Student: Which surface of the target does this binder cover?

Tutor: The target is a DUF4240 domain-containing protein from Actinomycetes. The binder, a nanobody, covers a largely helical face with many acidic side chains, along with the neighbouring C-terminal tail. All structures and binding effects here are computed predictions, not measurements.

Student: The target sequence is: MMAADFWSVIGSNPVTSRADVEAAVEQVEQRLRMLDLPDLVEFQEQLDRNLDSLDLDSLASVQVELAEGLILEQTADHFLYARCACLLAGREEARAVLEESERFSNFVAPRLQSAEALLYLAGTEYKKRTGEPMM

The starting binder is: QVQLVESGGGMVQPGGSLRLSCAASGFTFSKYAMSWVRRAPGKGPEWVSSILAGGGTTLYADSVKGRFTISRDNAKNTLYLQMNSLKPEDTALYYCAKGNRYTPLFFRDWGQGTQVTVSS

Predicted starting complex, target first:
């Protein structure tokens, strides 16, 4: 009866380690397998909208702290993957980051960059079922 | 209005190479993930490759991995596909495709395509 919505597919996940990210991605992948094709397309469109809502200079400017005090700026790809990590944490954390941009520092660590997998899940599932790209 | 114009197709022998180009206009090219999609005779569309807006992340279909290289020049609003070690099964009309800003594998706008024919 209930149509899946974006945040019910994402869930609420720990996002502090590479293993956390991998587990969150696996959960999202499993939930996407349960959606019909129109809902897969809708998820992909909502993902794009949610990533765009986080495309803010205040978040892009958060610095990456590495070992031994090395500090780097986010590249465009790094920032995209950090936004993916933020979304995987769930609706409440994504909202909190918009209200308090300092919280975004929790998502910029290089160990969380595998969150980029979120970008590919719905399109990959769509292709598996239909043999064709999502359009 | 989005315009995507592919070029660089042609006829080649198996093992040959071609480089496809796609000139993009009517949108902020540097902010969009871009893709190549192909349509072989009598078949539906097949995703070939995608590249994220920043150019640092590329994806390939298994059938072309290791032979094709996608790239982009955001200053020139141009997408490229370098195709090496071409096979007869690569014969198709190749389209440049634009979808959403961040998420590859979703395609809303396409060009007219450029024909690649691989035959002995």
């Amino acid at each position: 009866m209930m149509a899946a919505d974006f945040w019910s597919v994402i869930g609420s996940n720990p996002v502090t380690s590479r293993a956390d990210v991998e587990a969150a991605v696996e959960q999202v992948e499993q939930r996407l397998r349960m959606l019909d094709l129109p809902d897969l397309v809708e998820f992909q469109e909502q993902l794009d909208r949610n990533l765009d809502s986080l495309d803010l200079d205040s978040l892009a400017s958060v610095q990456v702290e590495l070992a031994e005090g090395l500090i780097l700026e986010q590249t465009a790809d790094h920032f995209l993957y950090a936004r993916c990590a933020c979304l995987l944490a769930g609706r409440e954390e994504a909202r909190a980051v918009l209200e308090e941009s300092e919280r975004f520092s929790n998502f910029v660590a290089p160990r969380l960059q595998s969150a980029e997998a979120l970008l590919y899940l719905a399109g990959t599932e769509y292709k598996k079922r239909t043999g064709e790209p999502m359009m | 209005q989005v315009q995507l114009v592919e070029s660089g197709g042609g006829m080649v022998q198996p093992g040959g190479s071609l480089r496809l180009s796609c000139a993009a206009s009517g949108f902020t090219f540097s902010k969009y993930a871009m893709s190549w999609v192909r349509r072989a005779p009598g078949k539906g569309p097949e995703w070939v490759s995608s590249i994220l807006a920043g150019g640092g992340t590329t994806l390939y279909a298994d059938s072309v991995k290791g032979r094709f290289t996608i790239s982009r020049d955001n200053a020139k609003n141009t997408l490229y596909l370098q195709m090496n070690s071409l096979k007869p099964e690569d014969t198709a009309l190749y389209y440049c495709a634009k979808g959403n800003r961040y998420t590859p594998l979703f395609f809303r706008d396409w060009g007219q395509g450029t024909q690649v024919t691989v035959s002995s």

Numbering runs sequentially along each chain, without an antibody scheme. In the binder's CDR3, Phe106 rests against the target's Val41, Gln44, Glu45, Met134 and Met135. Is the F106L variant predicted to bind more tightly than the start?

Tutor: No, predicted binding is essentially unchanged. Leucine keeps Gln44 and the methionines but loses Val41 and Glu45, so the aromatic ring seems dispensable. The start remains the reference, meaning the best design so far, on which each variant is built.

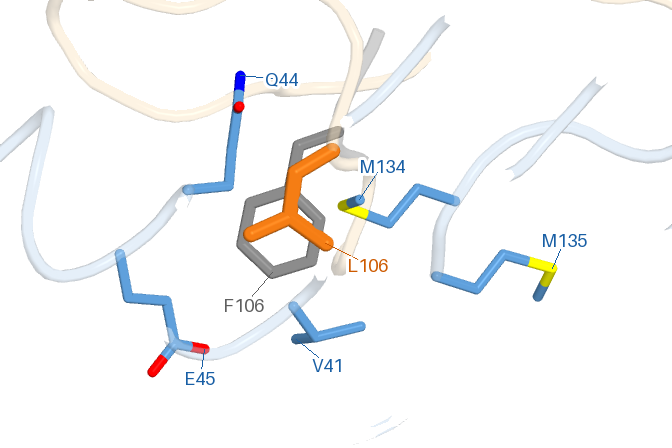
F106L is shown with the old side chain gray, the new one orange, and target residues Val41, Gln44, Glu45, Met134 and Met135 blue. These views use one predicted model apiece and draw its polar contacts as dashes; only those that persist from model to model count as bonds in the text.

Student: The backbone of Gly56 in CDR2 hydrogen-bonds to target Asp77, and Arg108 in CDR3 forms a salt bridge with target Glu45. After G56V/R108K, is the binder expected to bind more or less avidly?

Tutor: More avidly, the predictions suggest, and this becomes the reference. Lys108 keeps the salt bridge, while Val56 only grazes Asp77. These contacts don't explain the gain, and neither replacement can take the credit alone.

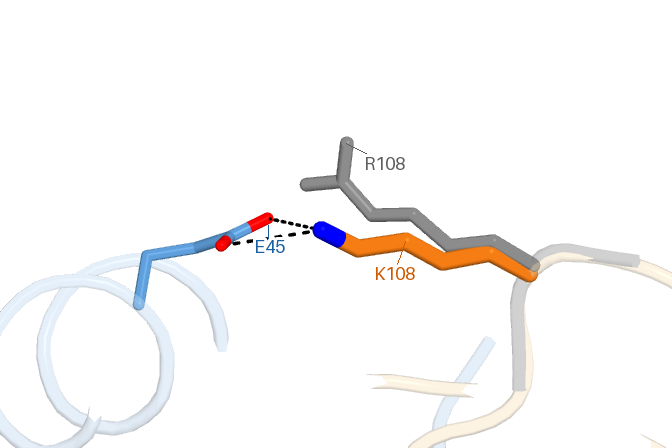
R108K is shown beside target Glu45.

Student: A quick question: on this new reference, where Phe106 has the same neighbours as before, does F106L improve predicted binding?

Tutor: No, predicted binding stays about the same, so Phe106 stays. Leucine touches target Gln44, Glu45, Met134 and Met135, and binder Thr103 gains a backbone hydrogen bond to target Asp48. Again, a smaller hydrophobic side chain appears sufficient.

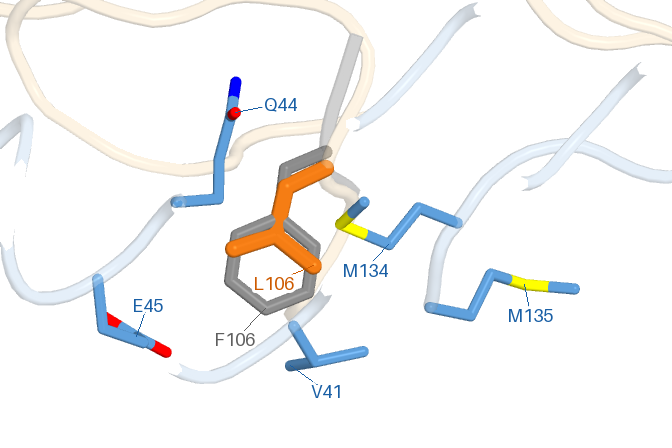
F106L is shown among target Val41, Gln44, Glu45, Met134 and Met135.

Student: Asn100 in CDR3 lies against target Asp48. Does N100K weaken or strengthen the modelled association?

Tutor: It weakens it greatly in the model. Lysine touches target Glu45 and Asp48 without forming a salt bridge. Binder Tyr102 gains packing and a hydrogen bond with target Arg83, while binder Thr103 loses target Leu47. Perhaps the longer side chain disturbs the loop without earning a charge pairing in return.

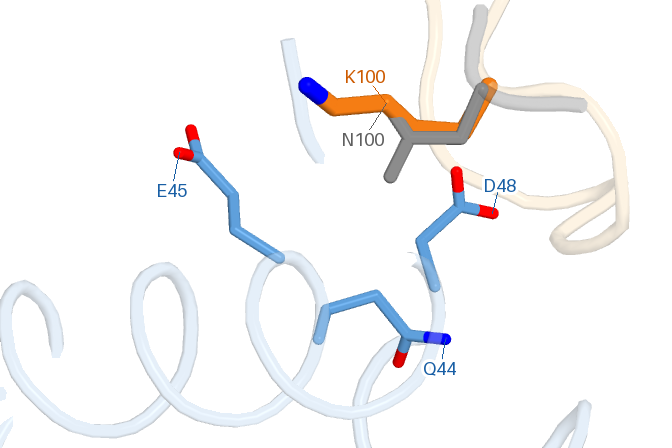
N100K is shown with target Gln44, Glu45 and Asp48.

Student: Phe107 in CDR3 leans on target Pro133 and shares a backbone-to-backbone hydrogen bond with target Met134. Is F107Y computed to be favourable or unfavourable for binding?

Tutor: Strongly unfavourable, as computed. Tyrosine keeps the same contacts, so they offer no explanation. Possibly its added hydroxyl sits where it cannot find a partner.

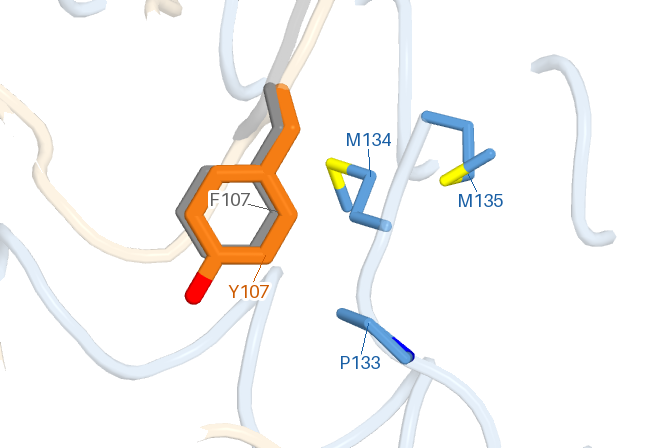
F107Y is shown beside target Pro133, Met134 and Met135.

Student: Thr57 in CDR2 hydrogen-bonds to target Asp77 and Tyr81 and nestles against the latter, while binder Phe107 holds the tail. Is T57Y/F107I predicted to bind more tightly than the reference?

Tutor: No, predicted binding is far weaker, and no reliable arrangement of the complex emerges. A bulky tyrosine might disrupt threonine's short-range hydrogen bonds, but this variant cannot separate the two replacements.

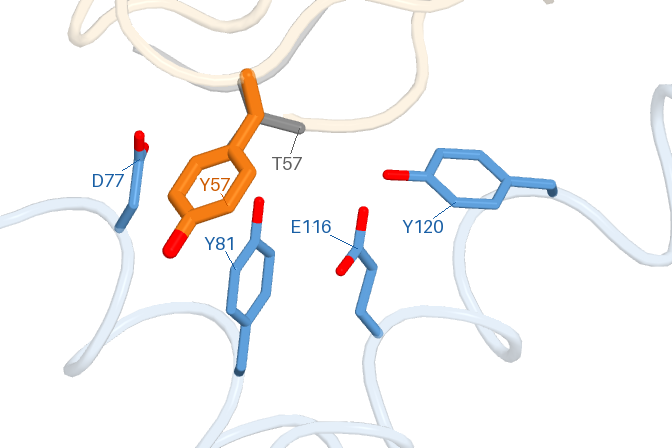
T57Y is shown with target Asp77, Tyr81, Glu116 and Tyr120.

Student: Binder Phe106 still touches target Val41, Gln44, Glu45 and the tail methionines. After F106R, should we expect more or less avid binding?

Tutor: More avid, by the prediction, and Arg106 joins the reference. It lies against Val41, Gln44 and Met134 and forms a salt bridge with Glu45. Elsewhere, binder Pro45 gains contact with target Met135, binder Asn100 hydrogen-bonds to Glu45, and the backbone of binder Thr103 bonds to target Asp48. Arginine probably suits this spot because its hydrocarbon stem preserves packing while its charged tip meets the acid.

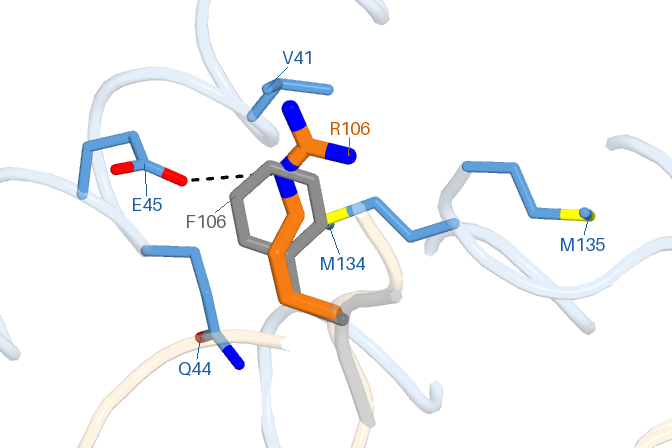
F106R is shown among target Val41, Gln44, Glu45, Met134 and Met135.

Student: Binder Val56 just brushes target Asp77. Tyr102 in CDR3 sits against target Asp48, Leu51, Asp52 and Leu80, hydrogen-bonding to Asp52 and Asp55 and, through its backbone, to Asp48. Does V56D/Y102L make modelled binding better?

Tutor: No, it is modelled to bind much worse, with no dependable placement on the target. Leucine lacks tyrosine's hydroxyl, and aspartate could repel Asp77. Either or both may be responsible.

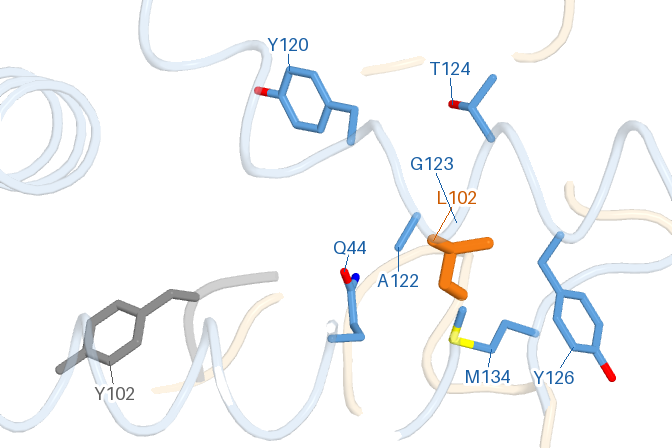
Y102L is shown with the variant laid onto the earlier design's pose, alongside target residues including Gln44, Tyr120, Thr124 and Met134.

Student: Binder Tyr102 has that same network, and nearby Pro104 rests on target Tyr120. Does Y102R/P104V weaken or strengthen the predicted association?

Tutor: It sharply weakens the predicted association, leaving the complex too uncertain to read contacts from. Arginine may fit the tyrosine's site poorly despite the surrounding acids, or losing proline may loosen the loop.

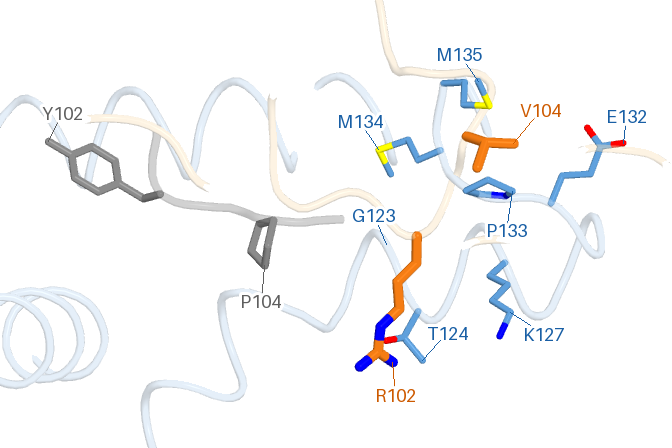
Y102R/P104V is overlaid on the earlier design's pose, with target residues including Gly123, Thr124, Lys127, Glu132 and Met134.

Student: Binder Phe107 now touches target Pro133 and Met135, with its backbone bond to Met134 intact. Is F107I alone predicted to be favourable or unfavourable?

Tutor: Favourable for predicted binding, and it is carried forward. Isoleucine keeps the backbone bond and Met135 but gives up Pro133, which binder framework residue Trp47 now touches. A compact hydrophobic side chain may let the tail settle better than either aromatic ring does. This also casts suspicion on T57Y in the earlier pair, although that variant lacked Arg106.

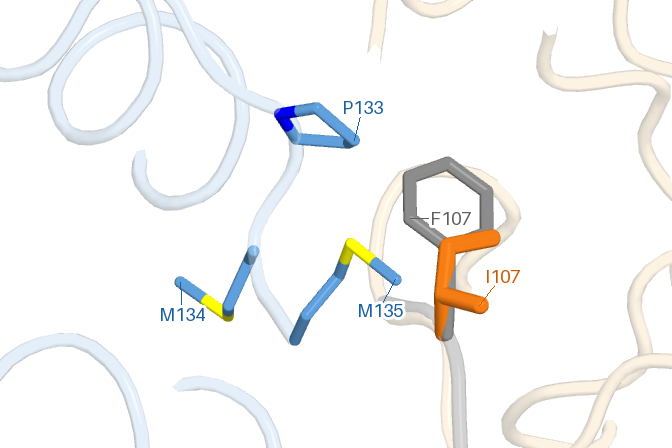
F107I is shown beside target Pro133, Met134 and Met135.

Student: Leu52 in CDR2 presses against target Tyr81. Is the L52R variant expected to bind more tightly than the reference?

Tutor: No, binding is expected to be far weaker, and the binder finds no convincing position. A long, charged side chain is probably a poor substitute for leucine against that aromatic ring.

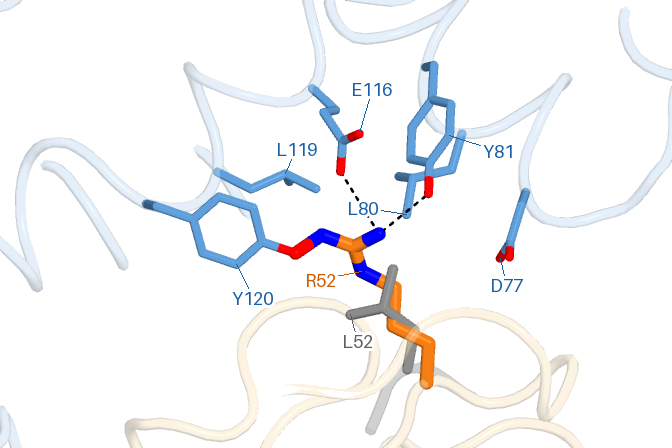
L52R is shown with target Asp77, Leu80, Tyr81, Glu116, Leu119 and Tyr120.

Student: In the reference, binder Arg106 pairs with target Glu45 and touches Met134. After R106I, is modelled binding more or less avid?

Tutor: Less avid, it seems from the model. Isoleucine touches target Gln44 and Met134, but the salt bridge is gone. Along the target's tail, binder Leu105 gains a backbone bond to Met134 and binder Ile107 reaches Pro133, while binder Pro45 loses Met135. Together with the leucine variants, this suggests that charge is what lifts arginine above the hydrophobic options.

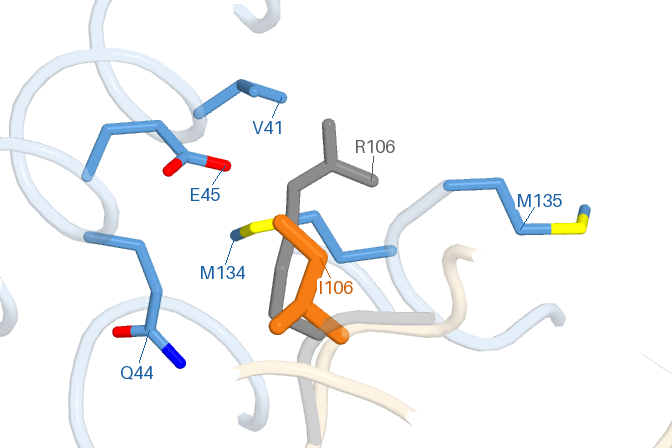
R106I is shown among target Val41, Gln44, Glu45, Met134 and Met135.

Student: Back at binder Leu52, which lies on target Tyr81, does L52Y improve computed binding?

Tutor: No, computed binding is much worse, with no trustworthy structure for the complex. Since arginine and tyrosine are both larger and more polar than leucine, the site probably prefers a modest hydrophobic side chain.

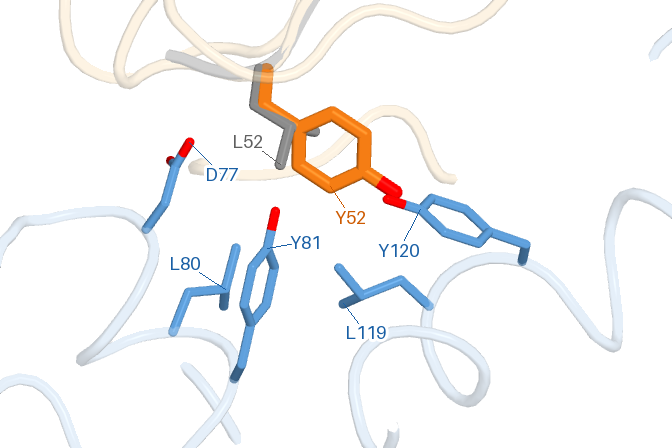
L52Y is overlaid on the earlier design's pose, with target Asp77, Leu80, Tyr81, Leu119 and Tyr120.

Student: Arg101 in CDR3 makes a salt bridge with target Asp52 and a backbone hydrogen bond to Asp48. Does R101T weaken or strengthen the predicted association?

Tutor: It weakens it, by the prediction. Threonine retains the backbone bond but loses the salt bridge, and binder Thr103 loses a hydrogen bond to Asp48. The charge pair likely helps directly and may also steady the loop.

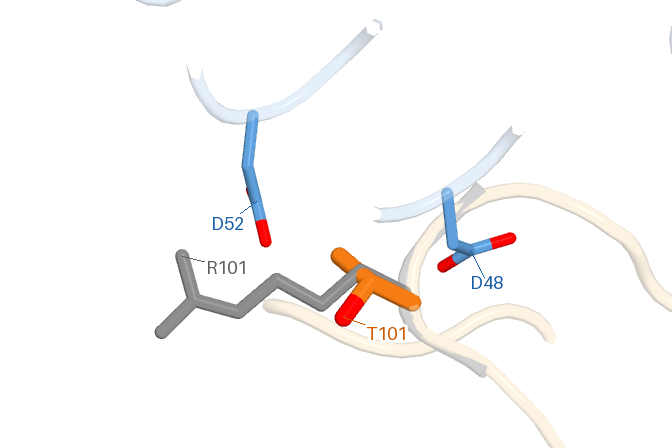
R101T is shown beside target Asp48 and Asp52.

Student: Binder Tyr102 keeps its network around target Asp48, Asp52 and Asp55 and now also touches Arg83, while binder Ile107 holds target Met134 and Met135. Is Y102K/I107K favourable or unfavourable in the predictions?

Tutor: Very unfavourable for predicted binding, and no credible binding geometry emerges. The lysines plausibly sacrifice hydrophobic packing at both sites, along with the tyrosine's hydroxyl bonds, though their separate effects are unknown.

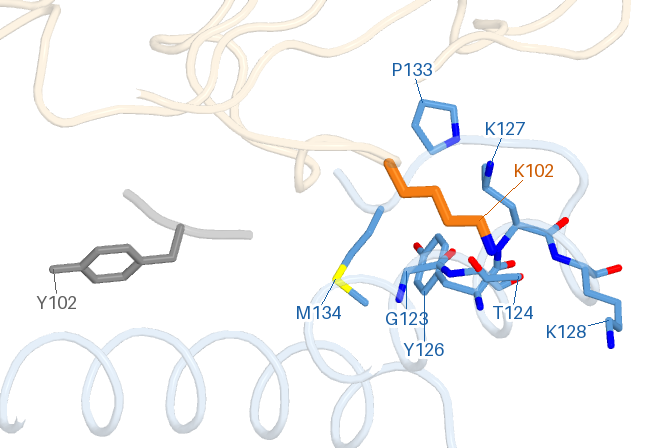
Y102K is overlaid on the earlier design's pose, with target residues including Gly123, Tyr126, Lys127, Pro133 and Met134.

Student: Which design comes out best overall?

Tutor: The one carrying G56V/F106R/F107I/R108K, which is predicted to bind far better than the start and has a confidently modelled interface.

Its sequence is: QVQLVESGGGMVQPGGSLRLSCAASGFTFSKYAMSWVRRAPGKGPEWVSSILAGGVTTLYADSVKGRFTISRDNAKNTLYLQMNSLKPEDTALYYCAKGNRYTPLRIKDWGQGTQVTVSS

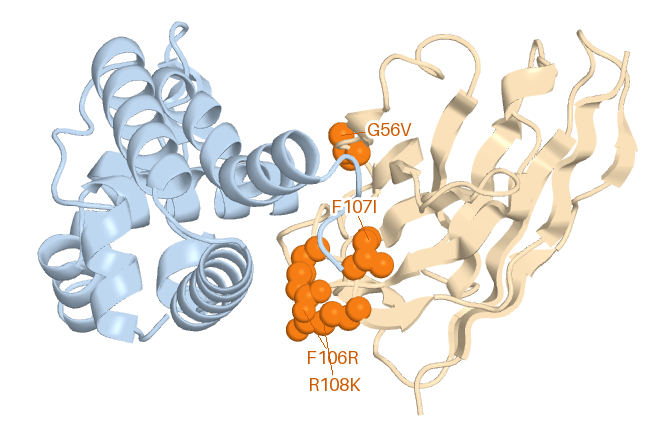
The whole final complex is shown with the target pale blue, the binder pale orange, and side chains that differ from the start as orange spheres.

Student: What does this target want from a binder?

Tutor: The predictions favour a CDR3 with positive charges placed where they pair with the target's acids: Arg101 with Asp52, and Arg106 and Lys108 with Glu45. Binder Tyr102 combines ring packing with hydrogen bonds to target Asp52 and Asp55. It looks worth keeping, although it is only ever replaced alongside another residue.

Around these, the predictions favour snug hydrophobic contacts. Binder Leu52 meets target Tyr81, with the small, polar Thr57 hydrogen-bonding alongside, and binder Leu59, Pro104 and Leu105 cover target Tyr120. The target's tail is held by Ile107, through both backbone and side chain, and by framework residues Pro45, Trp47 and Trp110.

They disfavour large polar side chains at binder position 52, tyrosine at 107, and giving up the salt bridges at 101 or 106. They also disfavour lysine at 100: even on this acidic face, added positive charge seems to help only where it fits and finds a partner.